User: The target is a carboxypeptidase-like regulatory domain-containing protein from Hymenobacter.

Target sequence: MSPSMSQMNTFLLLLALVLSLGTAHGQPTRILTGRLLDDRLEVVPRANIYARDTILIGTTDLEGYFKLDVPVTTTTLHFTAIGYEVTTLKLSRECVNLEVLLLLASTHDFMSVRRVNRQEFKRFKHLPQLYQQAYEKGLFKSRAPCASPFFTNWVPRPANR

Starting nanobody, numbered sequentially along the chain: QVQLVESGGGLVQAGGSLRLSCAASGFSISFNRMYWYRQAPGKEREWVAAINSFGGSTEYADSVKGRFTISRDNAKNTVYLQMNSLKPEDTAVYYCYVPYGTEYWGQGTQVTVSA

Reply: All structures and binding effects here are computed predictions, not experimental measurements.

User: The binder's Phe54, in CDR2, rests against target Gly83 and Ala105. Does F54Y leave binding intact?

Reply: Yes, and it is predicted to improve it. Tyr54 keeps both contacts and adds a hydrogen bond to the target's Gly83 backbone, the likely source of the gain. This variant becomes the parent sequence.

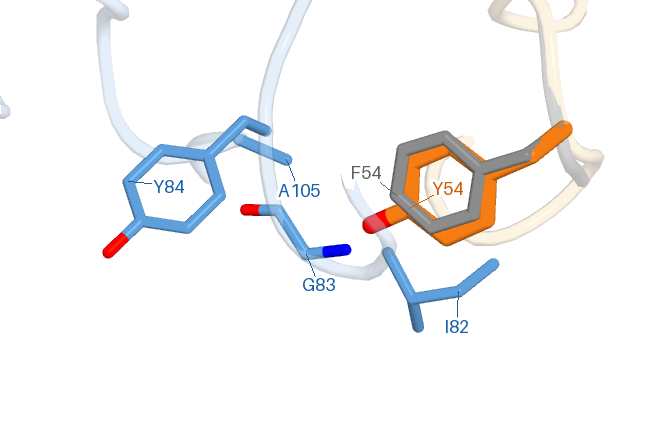
F54Y near target Gly83 and Ala105, with the old side chain gray, the new one orange and target residues blue. Each close-up shows one of several predicted models, with close polar atoms joined by dashes; some don't hold up in repeat predictions, and the text doesn't count them.

User: Binder Asn52 in CDR2 hydrogen-bonds to target Glu85, while Gly101 in CDR3 has no steady partner. Can the N52K, G101E variant out-bind the parent sequence?

Reply: No, it falls short in the predictions. Lys52 forms a salt bridge with target Glu85 and a hydrogen bond with His108, and Glu101 meets target Phe150. However, binder Ser57 and Glu59 lose hydrogen bonds to the target backbone, which may outweigh those gains.

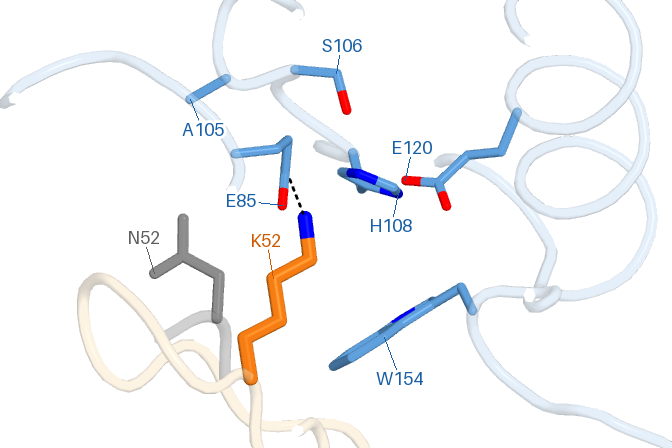
N52K beside target Glu85, His108 and Trp154.

User: Binder Ser28 in CDR1 grazes target Thr54, and Ser57 in CDR2 touches target Trp154 and hydrogen-bonds to the Ser106 backbone. Would S28D with S57D compromise the binder's hold?

Reply: Yes, severely, according to the model, which finds no reliable pose. Added negative charge near target Asp53 and Glu85 could be responsible, but neither swap is tested alone.

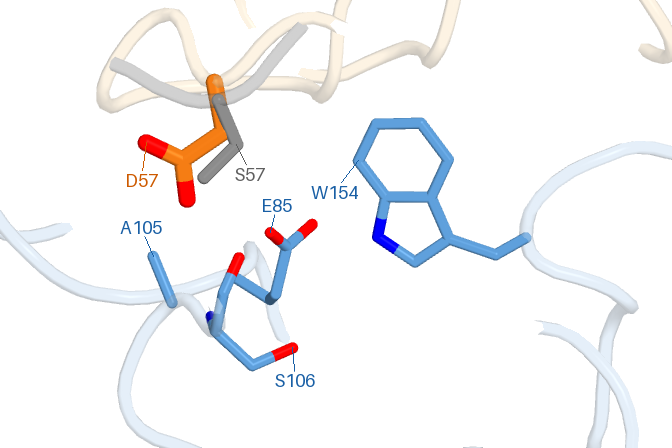
S57D laid onto the parent's pose, near target Glu85, Ser106 and Trp154.

User: In the binder's CDR3, Pro99 brushes target Pro156 and Gly101 still lacks a partner. After P99K and G101E, does it bind more or less avidly?

Reply: More avidly, the predictions suggest. Glu101 forms a salt bridge with target Lys90, and framework Glu44 gains one with target Arg161, while Lys99 makes no lasting contact. The new charge pairs plausibly help, though removing proline may also matter. Both swaps join the parent sequence.

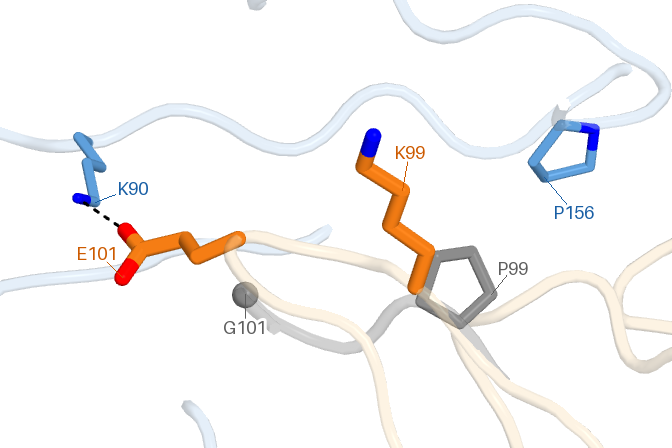
P99K and G101E with target Lys90 and Pro156.

User: Binder Ser30 in CDR1 skims target Thr54, Ala50 in CDR2 lies against target Trp154, and Tyr54 bonds to target Gly83. Do S30A, A50L and Y54L leave binding intact?

Reply: Yes, and predicted binding improves. Leu54 gives up the hydrogen bond and settles against target Thr80 and Val86, while Ala30 and Leu50 make only light contact. Binder Glu59 gains a hydrogen bond to target Trp154, though Ser57 loses its bond to target Ser106. Better nonpolar packing may contribute, but the credit cannot be divided. All three swaps carry forward.

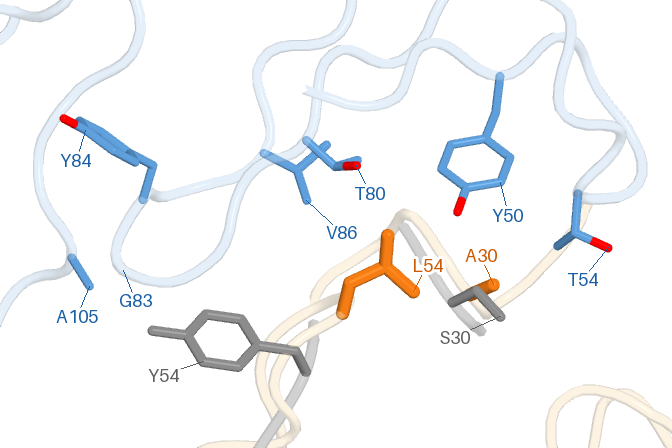
Y54L and S30A with target Thr54, Thr80, Gly83 and Val86.

User: Binder Tyr35 in CDR1 hydrogen-bonds to the target's Trp154 backbone and presses against Trp154 and Pro156. Ser53 touches target Val86, and Glu103 grazes target Pro158 and Ala159. Can the Y35I, S53V, E103D variant out-bind the parent sequence?

Reply: No, it is predicted to fall far short, with no dependable pose. Isoleucine lacks Tyr35's ring and hydroxyl, making that swap a reasonable suspect, though the others may contribute.

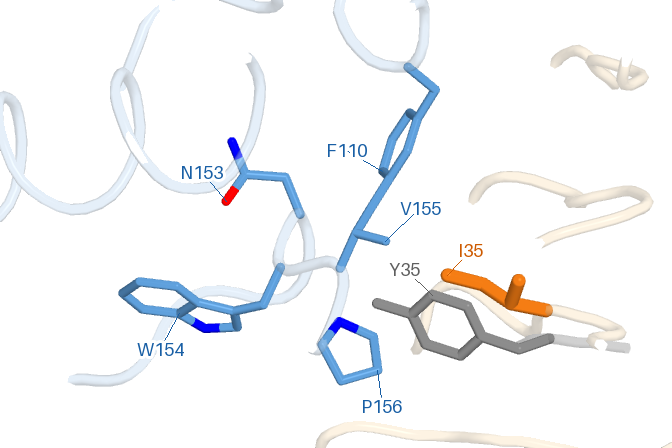
Y35I near target Trp154, Val155 and Pro156.

User: Binder Asn52 bonds to target Glu85, Leu54 sits on target Thr80 and Val86, and Glu59 hydrogen-bonds to target His108 and Trp154. Would the CDR2 swaps N52K, L54Y and E59D compromise the hold?

Reply: Yes, the modelled hold weakens greatly. Lys52 pairs with target Glu85 while binder Arg33 loses that salt bridge. Tyr54 makes only glancing contact, and the shorter Asp59 keeps target Trp154 but loses His108. These losses probably add up.

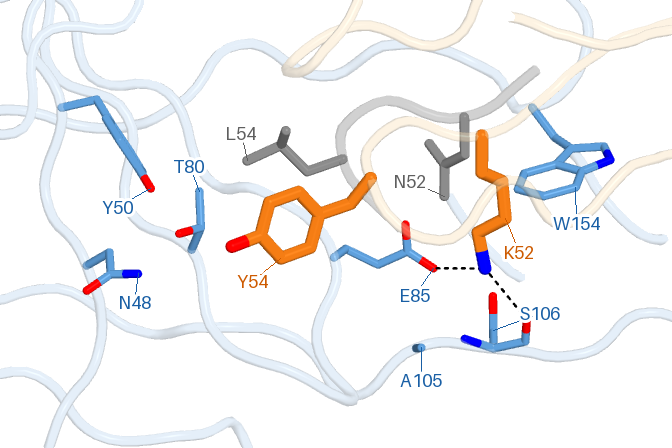
N52K and L54Y with target Tyr50, Thr80, Glu85 and Trp154.

User: Binder Leu50 lightly touches target Trp154 and Val155. After L50Y alone, is binding more or less avid?

Reply: Far less avid, the model indicates, and no convincing pose emerges. Alanine and leucine are both accommodated here, so tyrosine's larger, rigid ring probably crowds the space beside target Trp154.

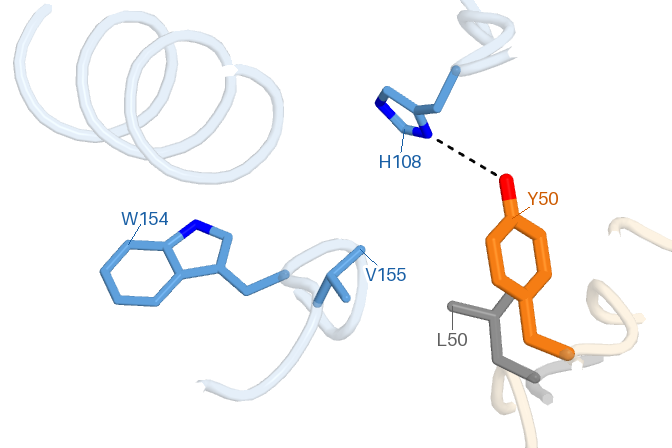
L50Y beside target His108, Trp154 and Val155.

User: Binder Asn52 contacts target Glu85 and Trp154, and Leu54 covers target Thr80 and Val86. Do N52G and L54I leave binding intact?

Reply: No, they impair predicted binding. Gly52 has no side chain to maintain those contacts, and Ile54 only brushes target Tyr84 and Val86. The missing hydrogen bond, looser packing or both could explain it.

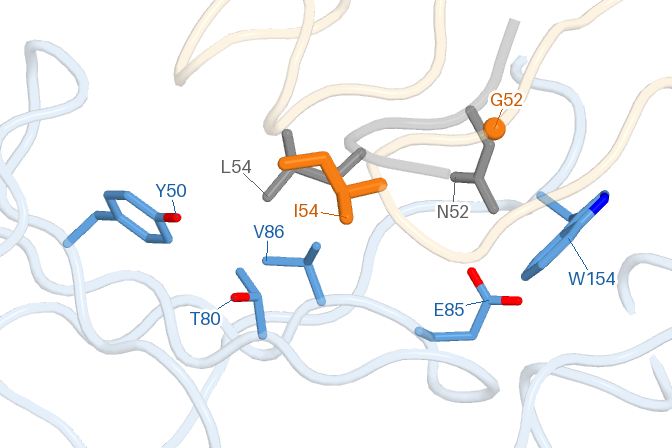
L54I and N52G with target Thr80, Glu85, Val86 and Trp154.

User: Can N52K alone, replacing that same partner of target Glu85 and Trp154, out-bind the parent sequence?

Reply: No, it is expected to fall short. Lys52 forms a salt bridge with target Glu85 and bonds to the Ser106 backbone, but binder Arg33 loses its own bridge. The long, charged lysine apparently suits this spot less well than a compact, neutral amide.

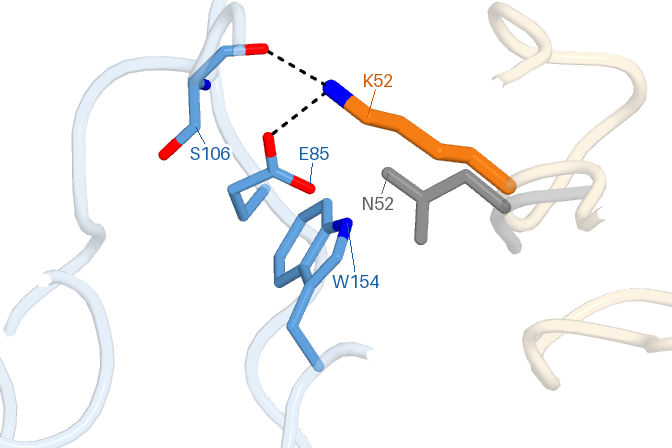
N52K with target Glu85, Ser106 and Trp154.

User: Binder Arg33 in CDR1 pairs with target Glu85 and leans on Trp154. Ala30 skims target Thr54, and Leu50 skims target Trp154 and Val155. Would A30I, R33K and L50A compromise the hold?

Reply: Yes, the computed loss is large. The pose shifts, Lys33 only grazes target His108 and Thr152, Ala50 loses steady contact, and Ile30 stays marginal. Binder Asn52 also loses its bond to target Glu85. Lysine may be unable to reproduce arginine's geometry, although that swap is not isolated.

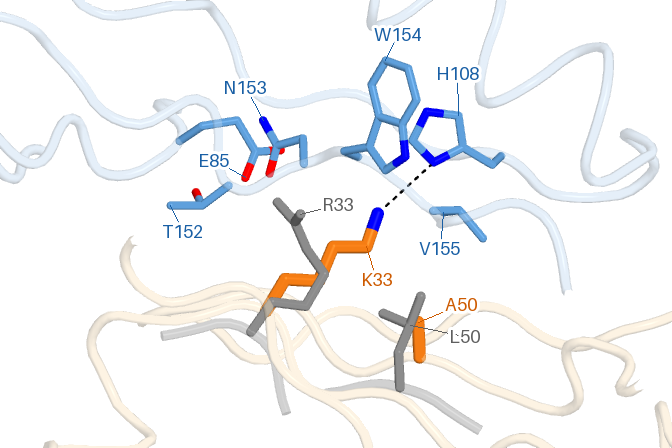
R33K and L50A with target Glu85, His108, Thr152 and Trp154.

User: Binder Ala30 just reaches target Thr54, and Leu54 rests on target Thr80 and Val86. After A30Y and L54Y, is binding more or less avid?

Reply: Apparently neither; predicted binding looks about the same. Tyr30 finds no steady partner, while Tyr54 lies against target Thr80, Ala81 and Val86, seemingly standing in for leucine. The parent sequence stays.

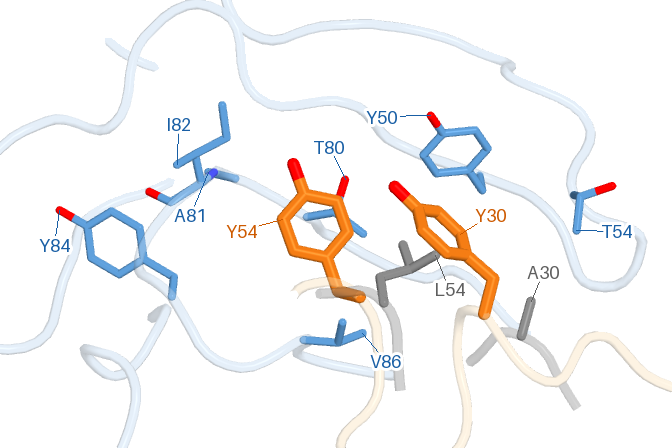
L54Y and A30Y with target Thr54, Thr80, Ala81 and Val86.

User: With binder Ala30 near target Thr54, Arg33 paired with target Glu85, and Leu54 on target Thr80 and Val86, do A30E, R33Q and L54I leave binding intact?

Reply: No, they sharply impair modelled binding, leaving no trustworthy pose. Neutral glutamine cannot form Arg33's salt bridge, a plausible cause that cannot be separated from the other swaps.

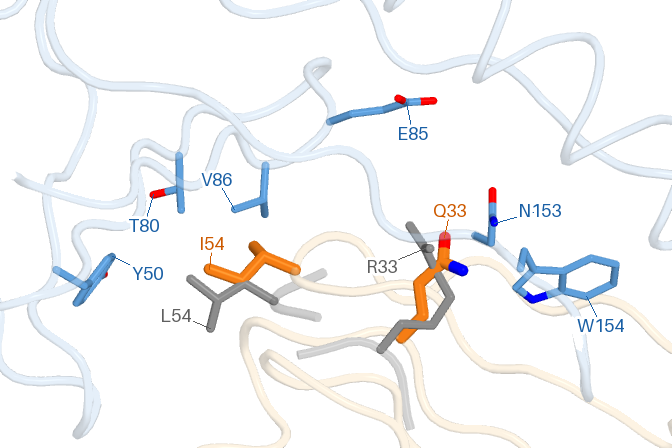
L54I and R33Q with target Thr80, Glu85, Val86 and Trp154.

User: Can a variant with just N52K and L54Y, changing the binder's contacts with target Glu85, Trp154, Thr80 and Val86, out-bind the parent sequence?

Reply: No, the prediction puts it far behind. Lys52 again engages target Glu85, Ser106 and Trp154, while Tyr54 meets target Thr80, Ala81 and Ile82. These contacts do not explain why it fares worse than N52K alone.

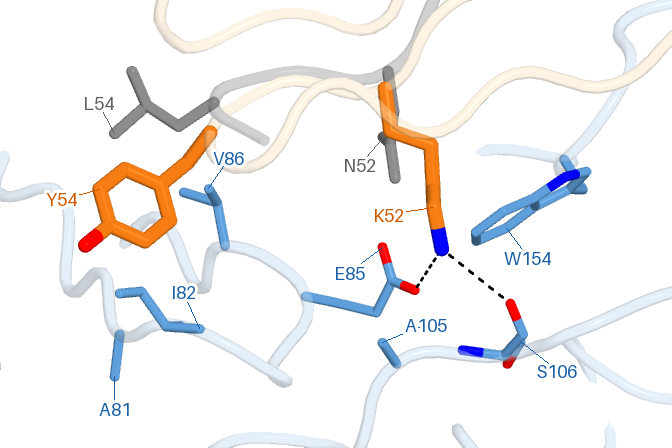
N52K and L54Y with target Ala81, Ile82, Glu85 and Ser106.

User: Binder Asn52 bonds to target Glu85, Ser53 touches target Val86, and Glu103 brushes target Pro158 and Ala159. Would N52S, S53V and E103Y compromise the hold?

Reply: Yes, a much weaker hold is predicted. Val53 still touches target Val86, but Ser52 and Tyr103 have no stable partners. Binder Arg33, Tyr35 and Leu54 lose their salt bridge or packing with target Glu85, Trp154 and Val86, respectively. Asn52 may help organize these neighbors, since every variant replacing it fares worse.

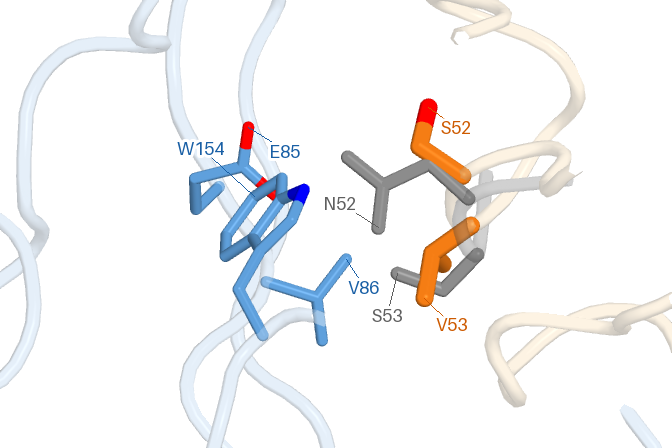
N52S and S53V with target Glu85, Val86 and Trp154.

User: Which design is best overall, and what does this target want from a binder?

Reply: The best carries S30A, A50L, F54L, P99K and G101E. It has a confidently modelled interface and is predicted to bind far better than the start.

Final sequence: QVQLVESGGGLVQAGGSLRLSCAASGFSIAFNRMYWYRQAPGKEREWVALINSLGGSTEYADSVKGRFTISRDNAKNTVYLQMNSLKPEDTAVYYCYVKYETEYWGQGTQVTVSA

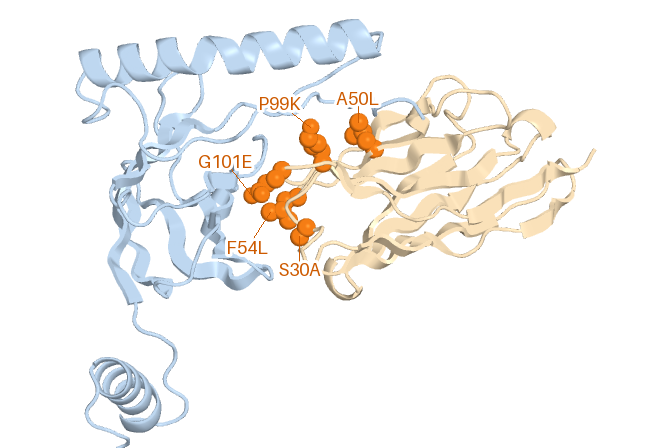
The final complex, with the target pale blue, the binder pale orange and side chains differing from the start as orange spheres.

The predictions favor a binder that surrounds target Trp154 with Arg33, Tyr35, Asn52 and Glu59, with Arg33 and Asn52 also holding target Glu85. Aromatic side chains extend the interface: binder Phe31 meets the target's strands around Tyr50 and His78, while binder Tyr37, Trp47, Tyr97 and Trp105 line the target loop from Val155 to Pro158.

They also favor leucine or tyrosine at binder position 54, against target Thr80 and Val86, and Lys99 together with Glu101, which reaches target Lys90. Binder position 30 appears tolerant.

They most directly disfavor tyrosine at binder position 50 and lysine at 52, despite the latter's new salt bridge. Replacing binder Arg33, Tyr35 or Glu59, shrinking Asn52, or placing aspartates at 28 and 57 also looks risky, though that evidence comes only from combined swaps.